Client: The target is S-adenosylmethionine decarboxylase from a viral metagenome: MSVGKHIILDLYDVNNEILQSINTSTLYIFNDFIDHILKTANIHLLSKNIHFFDFNHENKKIDGAFTALYLLSESHLSIHTWPEKRYIAIDIFTCGNCNVEYIAQRFIDYFEPKNKKLTLLERGKYPK

The starting nanobody, numbered sequentially like the target, is: EVQLVESGGGLVQAGGSLRLSCVASGITISDNILAWYRQPPGNERDWVATISETGTFLADSVKGRFTVSRDNAKNTLYLQMNSLEPEDTATYYCWDFNADIWGQGTLVTVSS

In silico complex, binder last:
């Protein structure tokens, strides 16, 4: 009997206009997107944090480079972005009766990747 | 109880100054991402300023006129507003991203 489902989601060739629109000035908009998908999936958010990386190696401001962690009552959601690579790494771990596939699809729809890798794991299942 | 309380709003002539305060209780705001937003009458909420561990950020419409700061010892976020224009008329809200709480707002009216 599993206690949860875990999706490891890799998004490649994302829409950088969308990704780079996520910065300190627009954080409220991105926050509303996350809150909406968690509420729709009936997932309770306990706390969160986000860190924006201001700049690359050549004194050029870079938007859309961040790391975020969301503590959920049953596990976590994490997001790490590399706009210079057009790549996003997402971990979605929730309870077994939570619709992690819905959440993964919302991120796919939002970032418009040209390619993706989705790995689904059951967690807490007793090994043979 | 966790809350943010704004104060310092009021009626001011164009060209004047106001300082808004946002006092936090029940949480410590040091190291948090804190922001000011404003909602003009009949319009959507607009971002004004953000302060984080890495610095301060201002909307283009207020650069050079507004300054955001915080006093960790007083657990308070500030917005210094100078050279106010009638277009700055709005209810101003503070927001703590990490705690995901909003204040109730303080009204600023700038008369011409």
């Amino acid at each position: 009997m599993s206690v949860g489902k875990h999706i490891i989601l890799d998004l490649y060739d994302v829409n950088n206009e969308i990704l780079q629109s996520i910065n300190t000035s627009t954080l409220y908009i991105f926050n509303d997107f996350i809150d909406h998908i968690l509420k729709t999936a009936n997932i309770h958010l306990l706390s969160k944090n986000i860190h924006f990386f201001d700049f690359n190696h050549e004194n050029k401001k870079i938007d859309g480079a961040f790391t975020a962690l969301y503590l959920l009552s049953e596990s976590h959601l994490s997001i790490h972005t590399w706009p210079e690579k057009r790549y996003i790494a997402i971990d979605i771990f929730t309870c077994g009766n939570c619709n992690v596939e819905y959440i993964a699809q919302r991120f796919i729809d939002y970032f418009e990747p040209k390619n993706k890798k989705l790995t689904l794991l059951e967690r807490g299942k007793y090994p043979k | 109880e966790v809350q943010l309380v704004e104060s310092g709003g009021g009626l001011v002539q164009a060209g004047g100054s106001l300082r808004l305060s946002c006092v936090a209780s029940g949480i410590t705001i040091s190291d948090n991402i804190l922001a000011w937003y404003r909602q003009p009458p009949g319009n959507e909420r607009d971002w004004v300023a953000t302060i984080s561990e890495t610095g301060t950020f201002l909307a283009d419409s207020v650069k050079g006129r507004f300054t955001v700061s915080r006093d960790n010892a007083k657990n308070t976020l500030y917005l210094q507003m100078n050279s106010l224009e009638p277009e700055d008329t709005a209810t101003y809200y503070c927001w703590d991203f990490n705690a995901d709480i909003w204040g109730q707002g303080t009204l600023v009216t700038v008369s011409s």

Consultant: All structures and outcomes here come from computational prediction, with no experimental check.

Client: In the first round, would Phe97Lys in the binder's CDR3 be a step backward?

Consultant: Yes, predicted binding worsens. An aromatic ring becomes a flexible, positive side chain, but neither design has a reliable pose, so I cannot name a lost contact. The starting design remains the current lead.

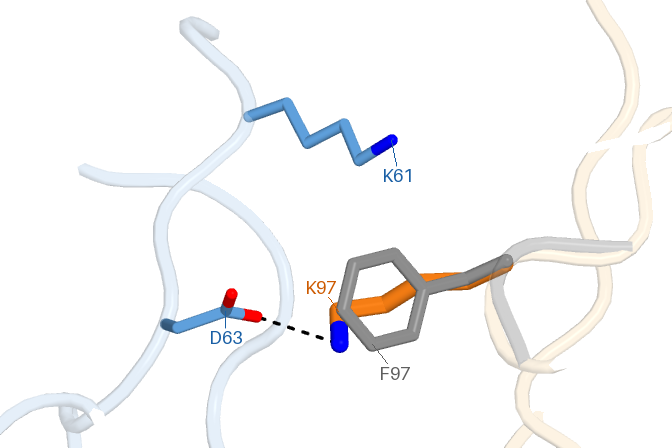
Phe97Lys near target Lys61 and Asp63, with the old side chain gray, the new one orange and target residues blue. Here and below, any dashes link polar atoms that lie close in one sampled model; the description keeps to bonds found in a majority of the models.

Client: Will the target be bound less tightly after Asp100Leu, also in CDR3?

Consultant: Yes, less tightly, the prediction says. Leucine trades a negative charge for a hydrophobic surface, and the binder's placement stays uncertain.

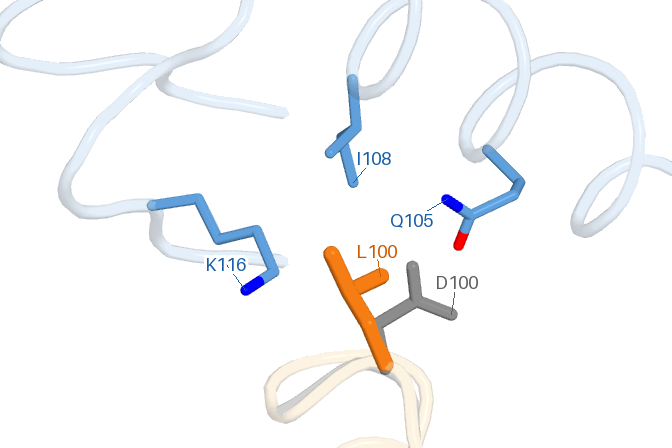
Asp100Leu with target Gln105, Ile108 and Lys116.

Client: Do Phe97Glu and Asp100Asn together strengthen or weaken the complex?

Consultant: They are predicted to weaken it. The pair shifts a negative charge along CDR3 and removes a ring. No dependable pose emerges, and neither mutation can be blamed alone.

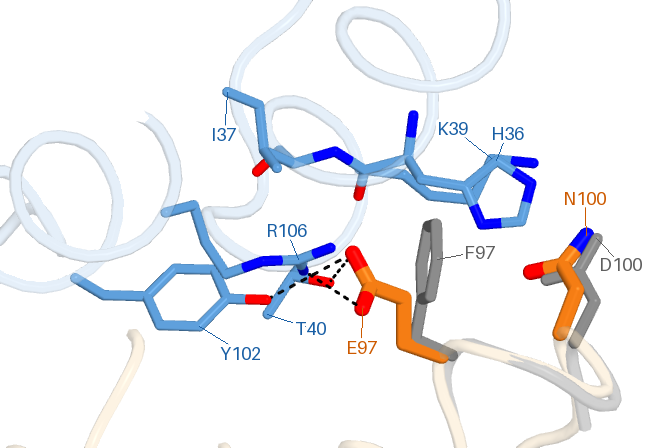
Phe97Glu and Asp100Asn with target residues including His36, Lys39 and Arg106.

Client: Suppose Trp95Gln were present in CDR3. Would this be a poorer binder?

Consultant: Yes, a poorer one is expected. Glutamine is polar and much smaller than tryptophan, though with the interface unresolved, contacts cannot explain the result.

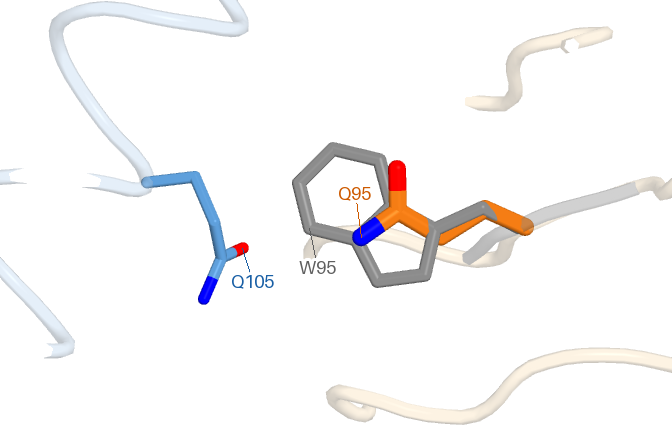
Trp95Gln with target Gln105.

Client: Does Phe97Gln loosen or tighten the binder's grip?

Consultant: It loosens the modelled grip. A neutral amide loses out here just as lysine does, hinting that the ring matters, although the pose is still unsettled.

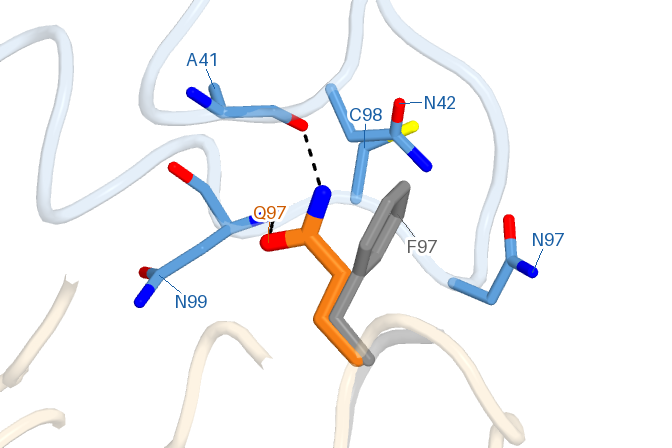
Phe97Gln with target residues including Ala41, Asn42 and Asn97.

Client: Is Ile33Val, in CDR1, favourable for binding?

Consultant: No, it is predicted to be unfavourable. Valine keeps the branched hydrophobic shape with one carbon fewer. There is no trustworthy interface to show why that matters.

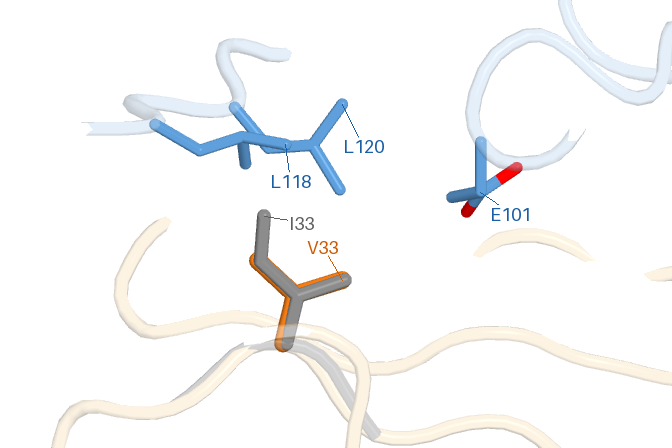
Ile33Val with target Glu101, Leu118 and Leu120.

Client: Would Thr50Leu in CDR2, combined with Trp95Thr, be a setback?

Consultant: Yes, computed binding worsens. One position loses a hydroxyl and the other a large ring system. The docking remains doubtful, and their effects cannot be separated.

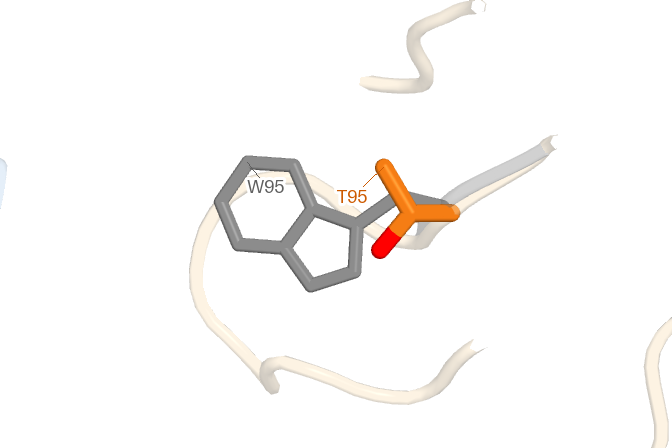
Trp95Thr, with no target residue close enough to draw.

Client: Will the target be held less tightly after Asn98Ser in CDR3?

Consultant: Yes, less tightly in the model. Serine is still polar but has a shorter reach. Without a firm pose, I cannot tie that to any particular hydrogen bond.

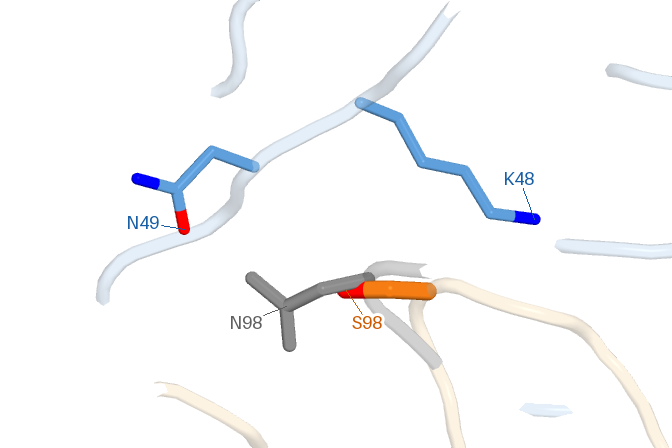
Asn98Ser with target Lys48 and Asn49.

Client: Does Phe57Gly in CDR2, along with Asp100Tyr, strengthen or weaken the complex?

Consultant: The pair weakens the predicted complex. CDR2 loses a side chain and gains flexibility, while CDR3 swaps an acid for a ring. The binder still finds no convincing position.

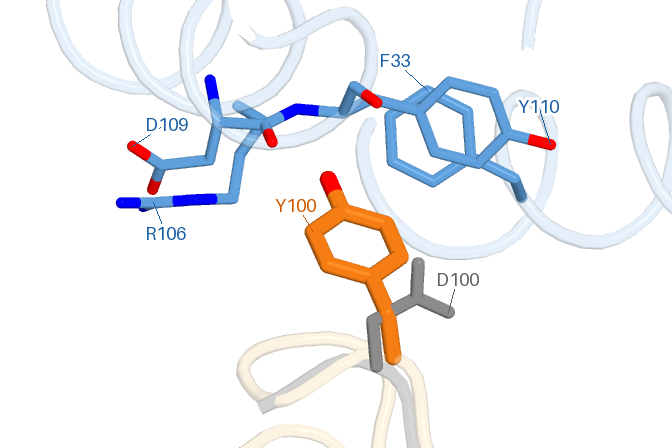
Asp100Tyr with target Phe33, Arg106, Asp109 and Tyr110.

Client: Suppose we had Ile33Phe and Phe97Val. Would the binder be poorer?

Consultant: Yes, according to the prediction. Both positions stay hydrophobic, with bulk moving from CDR3 to CDR1, but the pose is too uncertain to interpret.

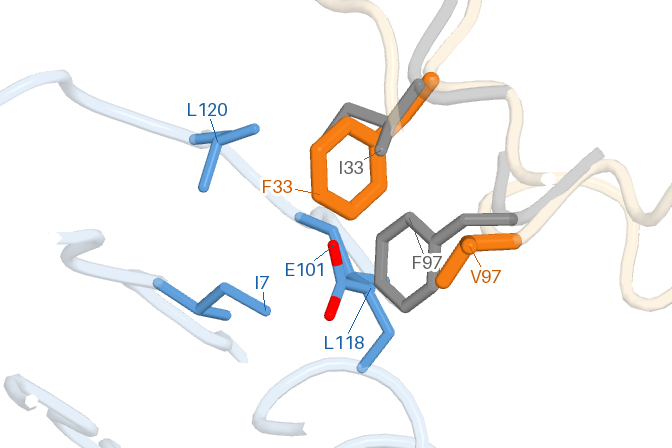
Ile33Phe and Phe97Val with target Ile7, Glu101, Leu118 and Leu120.

Client: Does Phe97Trp weaken or strengthen the grip?

Consultant: It is expected to weaken it. Aromatic character alone seems insufficient, so phenylalanine's size may matter too, though no reliable pose confirms that. The starting design is still the current lead.

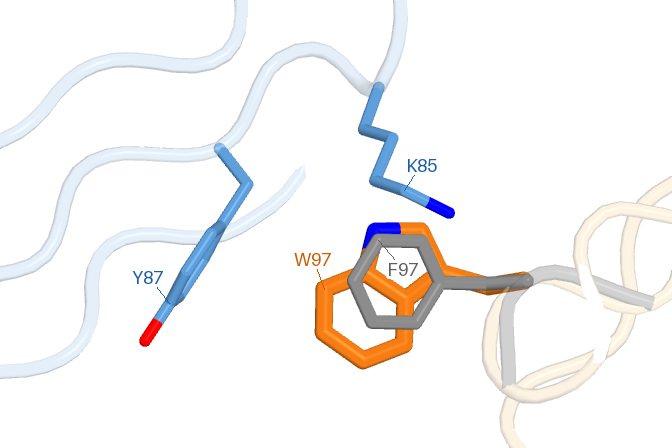
Phe97Trp with target Lys85 and Tyr87.

Client: Is Phe57Gln a favourable change?

Consultant: Yes, it is predicted to be favourable, and it becomes the current lead. The binder now takes a confident pose, with Gln57 hydrogen bonding to and resting against Thr24 in a target loop. Phenylalanine's side chain cannot make that bond, so the amide plausibly helps anchor CDR2.

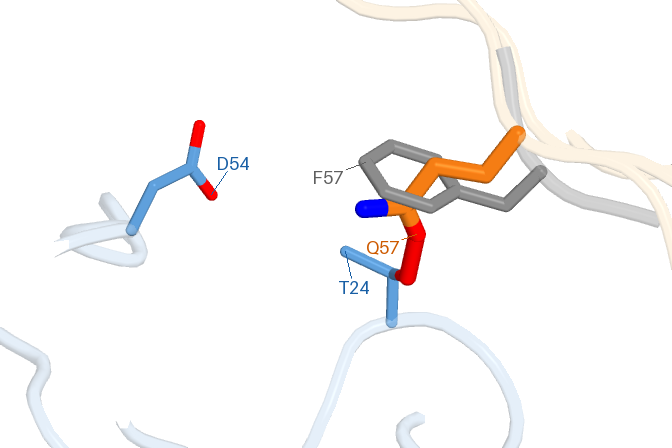
Phe57Gln with target Thr24 and Asp54.

Client: Would adding Asp31Gly in CDR1 be a step backward?

Consultant: No, in the prediction it is more like standing still. Neither residue touches the target consistently. Elsewhere, binder Asn98 gains a hydrogen bond to target Asn49, while the backbone of binder Phe97 loses one to target Lys48. These may offset each other, and the mutation is not kept.

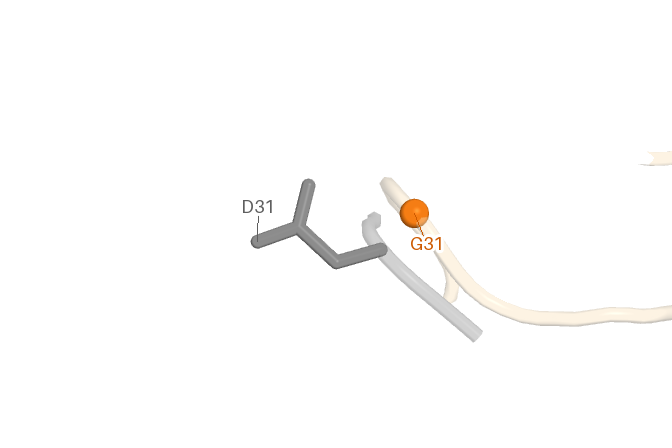
Asp31Gly, with no target residue near enough to show.

Client: Will binding be less tight after Glu53Gln in CDR2 plus Asp100Glu?

Consultant: Yes, predicted binding is far less tight. In the current lead, Glu53 only grazes target His51. Asp100 hydrogen bonds to target Asn31 and forms a salt bridge with Lys48, but lies close to the target's negative Asp35. With both mutations, the pose becomes unreliable. A longer acid may fit that spot badly, though Glu53Gln could also contribute.

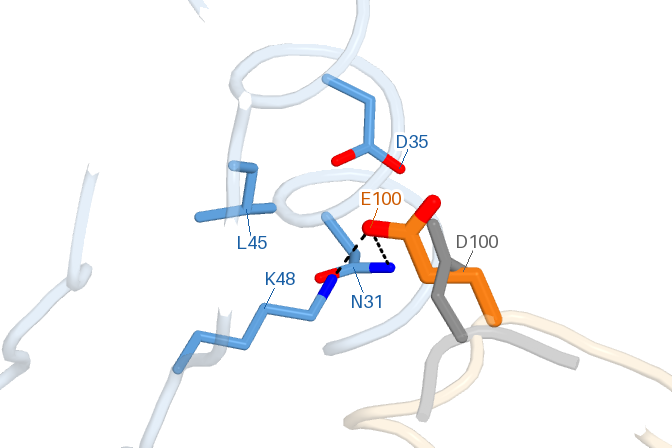
Asp100Glu with target Asn31, Asp35, Leu45 and Lys48.

Client: Do Ile33Leu and Asp100Val strengthen or weaken the complex?

Consultant: They weaken it greatly in the model, and the pose is again lost. Binder Ile33 lies against target Ile50 in the current lead, and leucine branches differently. Valine can form neither Asp100's hydrogen bond nor its salt bridge. Either change could be responsible.

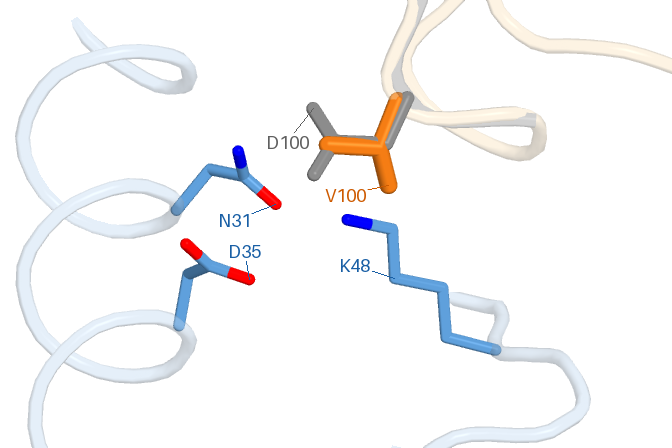
Asp100Val laid onto the earlier pose, with target Asn31, Asp35 and Lys48.

Client: Suppose Asp100Asn were the only addition to the current lead. Would it become a poorer binder?

Consultant: No, a far better one is predicted, and this becomes the current lead. Asn100 gives up the salt bridge to target Lys48, but hydrogen bonds to Asn31, Asp32 and Asp35 on the target's helix and packs against Asn31. The likely reason is that an amide of similar size removes the repulsion from Asp35 and can donate hydrogen bonds to the acids. Binder Trp47 also gains contact with target Thr24, and the Phe97 backbone bonds to target Asn31. The same mutation fares worse in the third round, but there it comes with Phe97Glu and without Gln57.

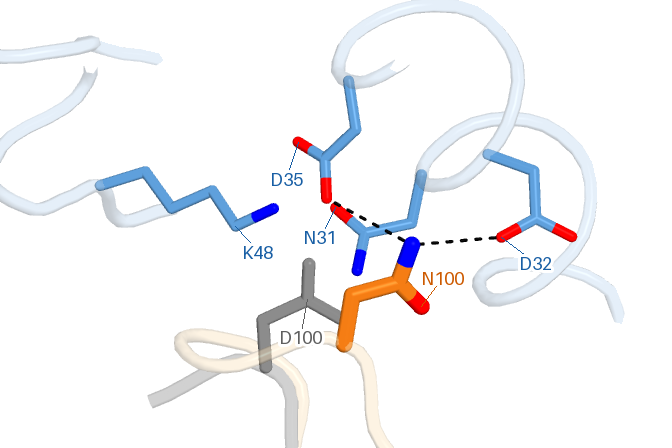
Asp100Asn with target Asn31, Asp32, Asp35 and Lys48.

Client: Does Gln57Tyr loosen or tighten the grip?

Consultant: It loosens the computed grip sharply. Gln57's hydrogen bond and packing with target Thr24 give way to an uncertain pose. Tyrosine has a hydroxyl, but its rigid ring, like the original phenylalanine, probably suits this site poorly.

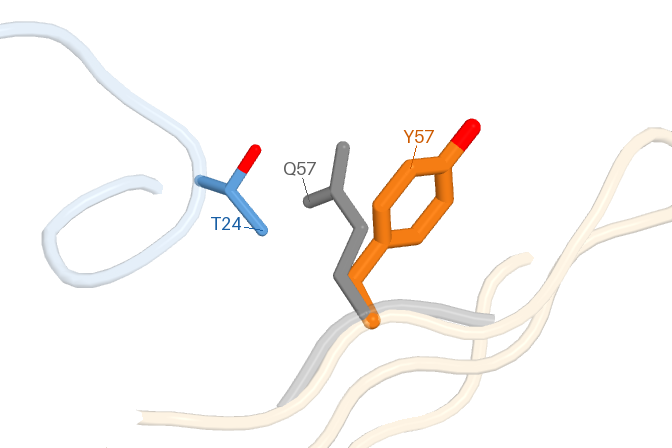
Gln57Tyr laid onto the earlier pose, with target Thr24.

Client: Is Gln57Asn favourable?

Consultant: No, the prediction is unfavourable. Asparagine keeps the amide, yet it loses the hydrogen bond and only brushes target Thr24. Being one carbon shorter, it seems to lack the reach. Gln57 stays.

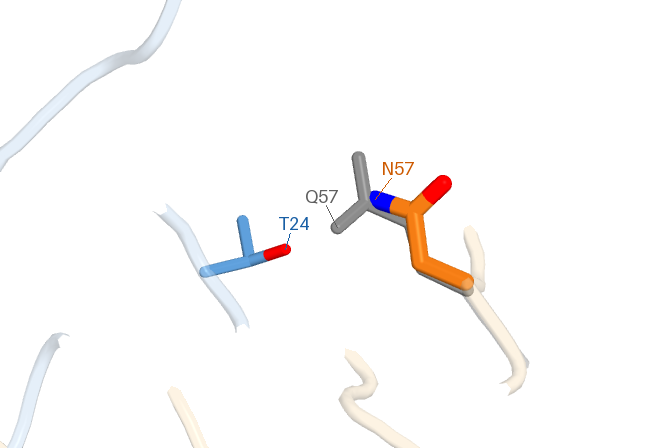
Gln57Asn with target Thr24.

Client: Would Asn32Asp in the binder's CDR1, with Ser52Asp in CDR2, be a step backward?

Consultant: No, a predicted step forward, and both are kept. Neither position makes lasting contact with the target before or after, although binder Ile33 gains packing against target Leu27. The added charges might subtly shift the loops, but the contacts do not establish why the pair helps or which mutation matters.

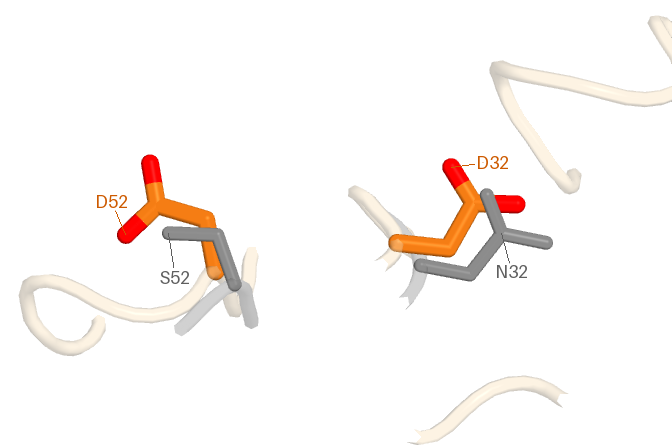
Asn32Asp and Ser52Asp, with no target residue close enough to draw.

Client: Which design is best overall?

Consultant: The one carrying Asn32Asp, Ser52Asp, Phe57Gln and Asp100Asn. It has a confidently modelled interface and is predicted to bind far better than the starting design.

Its sequence is: EVQLVESGGGLVQAGGSLRLSCVASGITISDDILAWYRQPPGNERDWVATIDETGTQLADSVKGRFTVSRDNAKNTLYLQMNSLEPEDTATYYCWDFNANIWGQGTLVTVSS

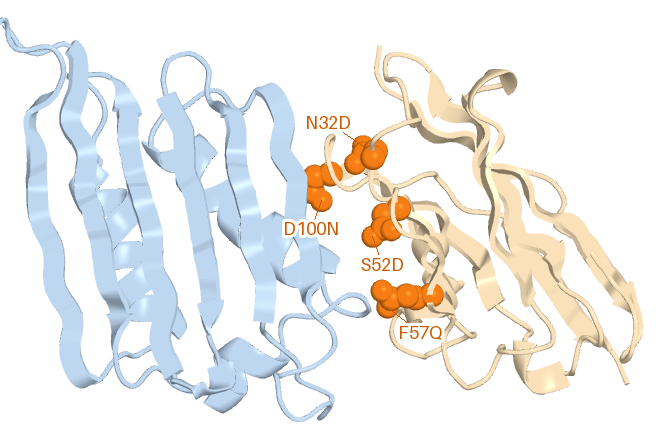
The whole final complex, with the target pale blue, the binder pale orange and side chains that differ from the start as orange spheres.

Client: So what does this target want from a binder?

Consultant: The predictions favour a hydrophobic centre with well-fitted polar groups around it. Binder Phe97 lies between the target's helix, at Leu27 and Asn31, and its strand, from Lys48 to Ile50, with backbone hydrogen bonds to Asn31 and Lys48. Binder Trp95 covers target Leu27, Tyr28 and Asn31, while Ile33 adds to the packing on Leu27. The framework contributes too: Tyr37 and Trp102 meet target Tyr28, Tyr37 bonds to the backbone of Ser25, and Trp47 rests on Thr24 and Ser25.

Among the polar positions, the models favour glutamine at 57, long enough to bond to target Thr24, which binder Thr50 also touches. They favour asparagine at 98, bonding to the backbone of target Lys48, and asparagine at 100, facing target Asn31, Asp32 and Asp35. Aspartates at binder positions 32 and 52 are supported only as a pair.

They argue against a ring or a shorter amide at 57, and against an acid or a hydrophobic side chain at 100. They also discourage replacing Ile33, Trp95, Phe97 or Asn98, though that evidence comes mostly from designs with uncertain poses.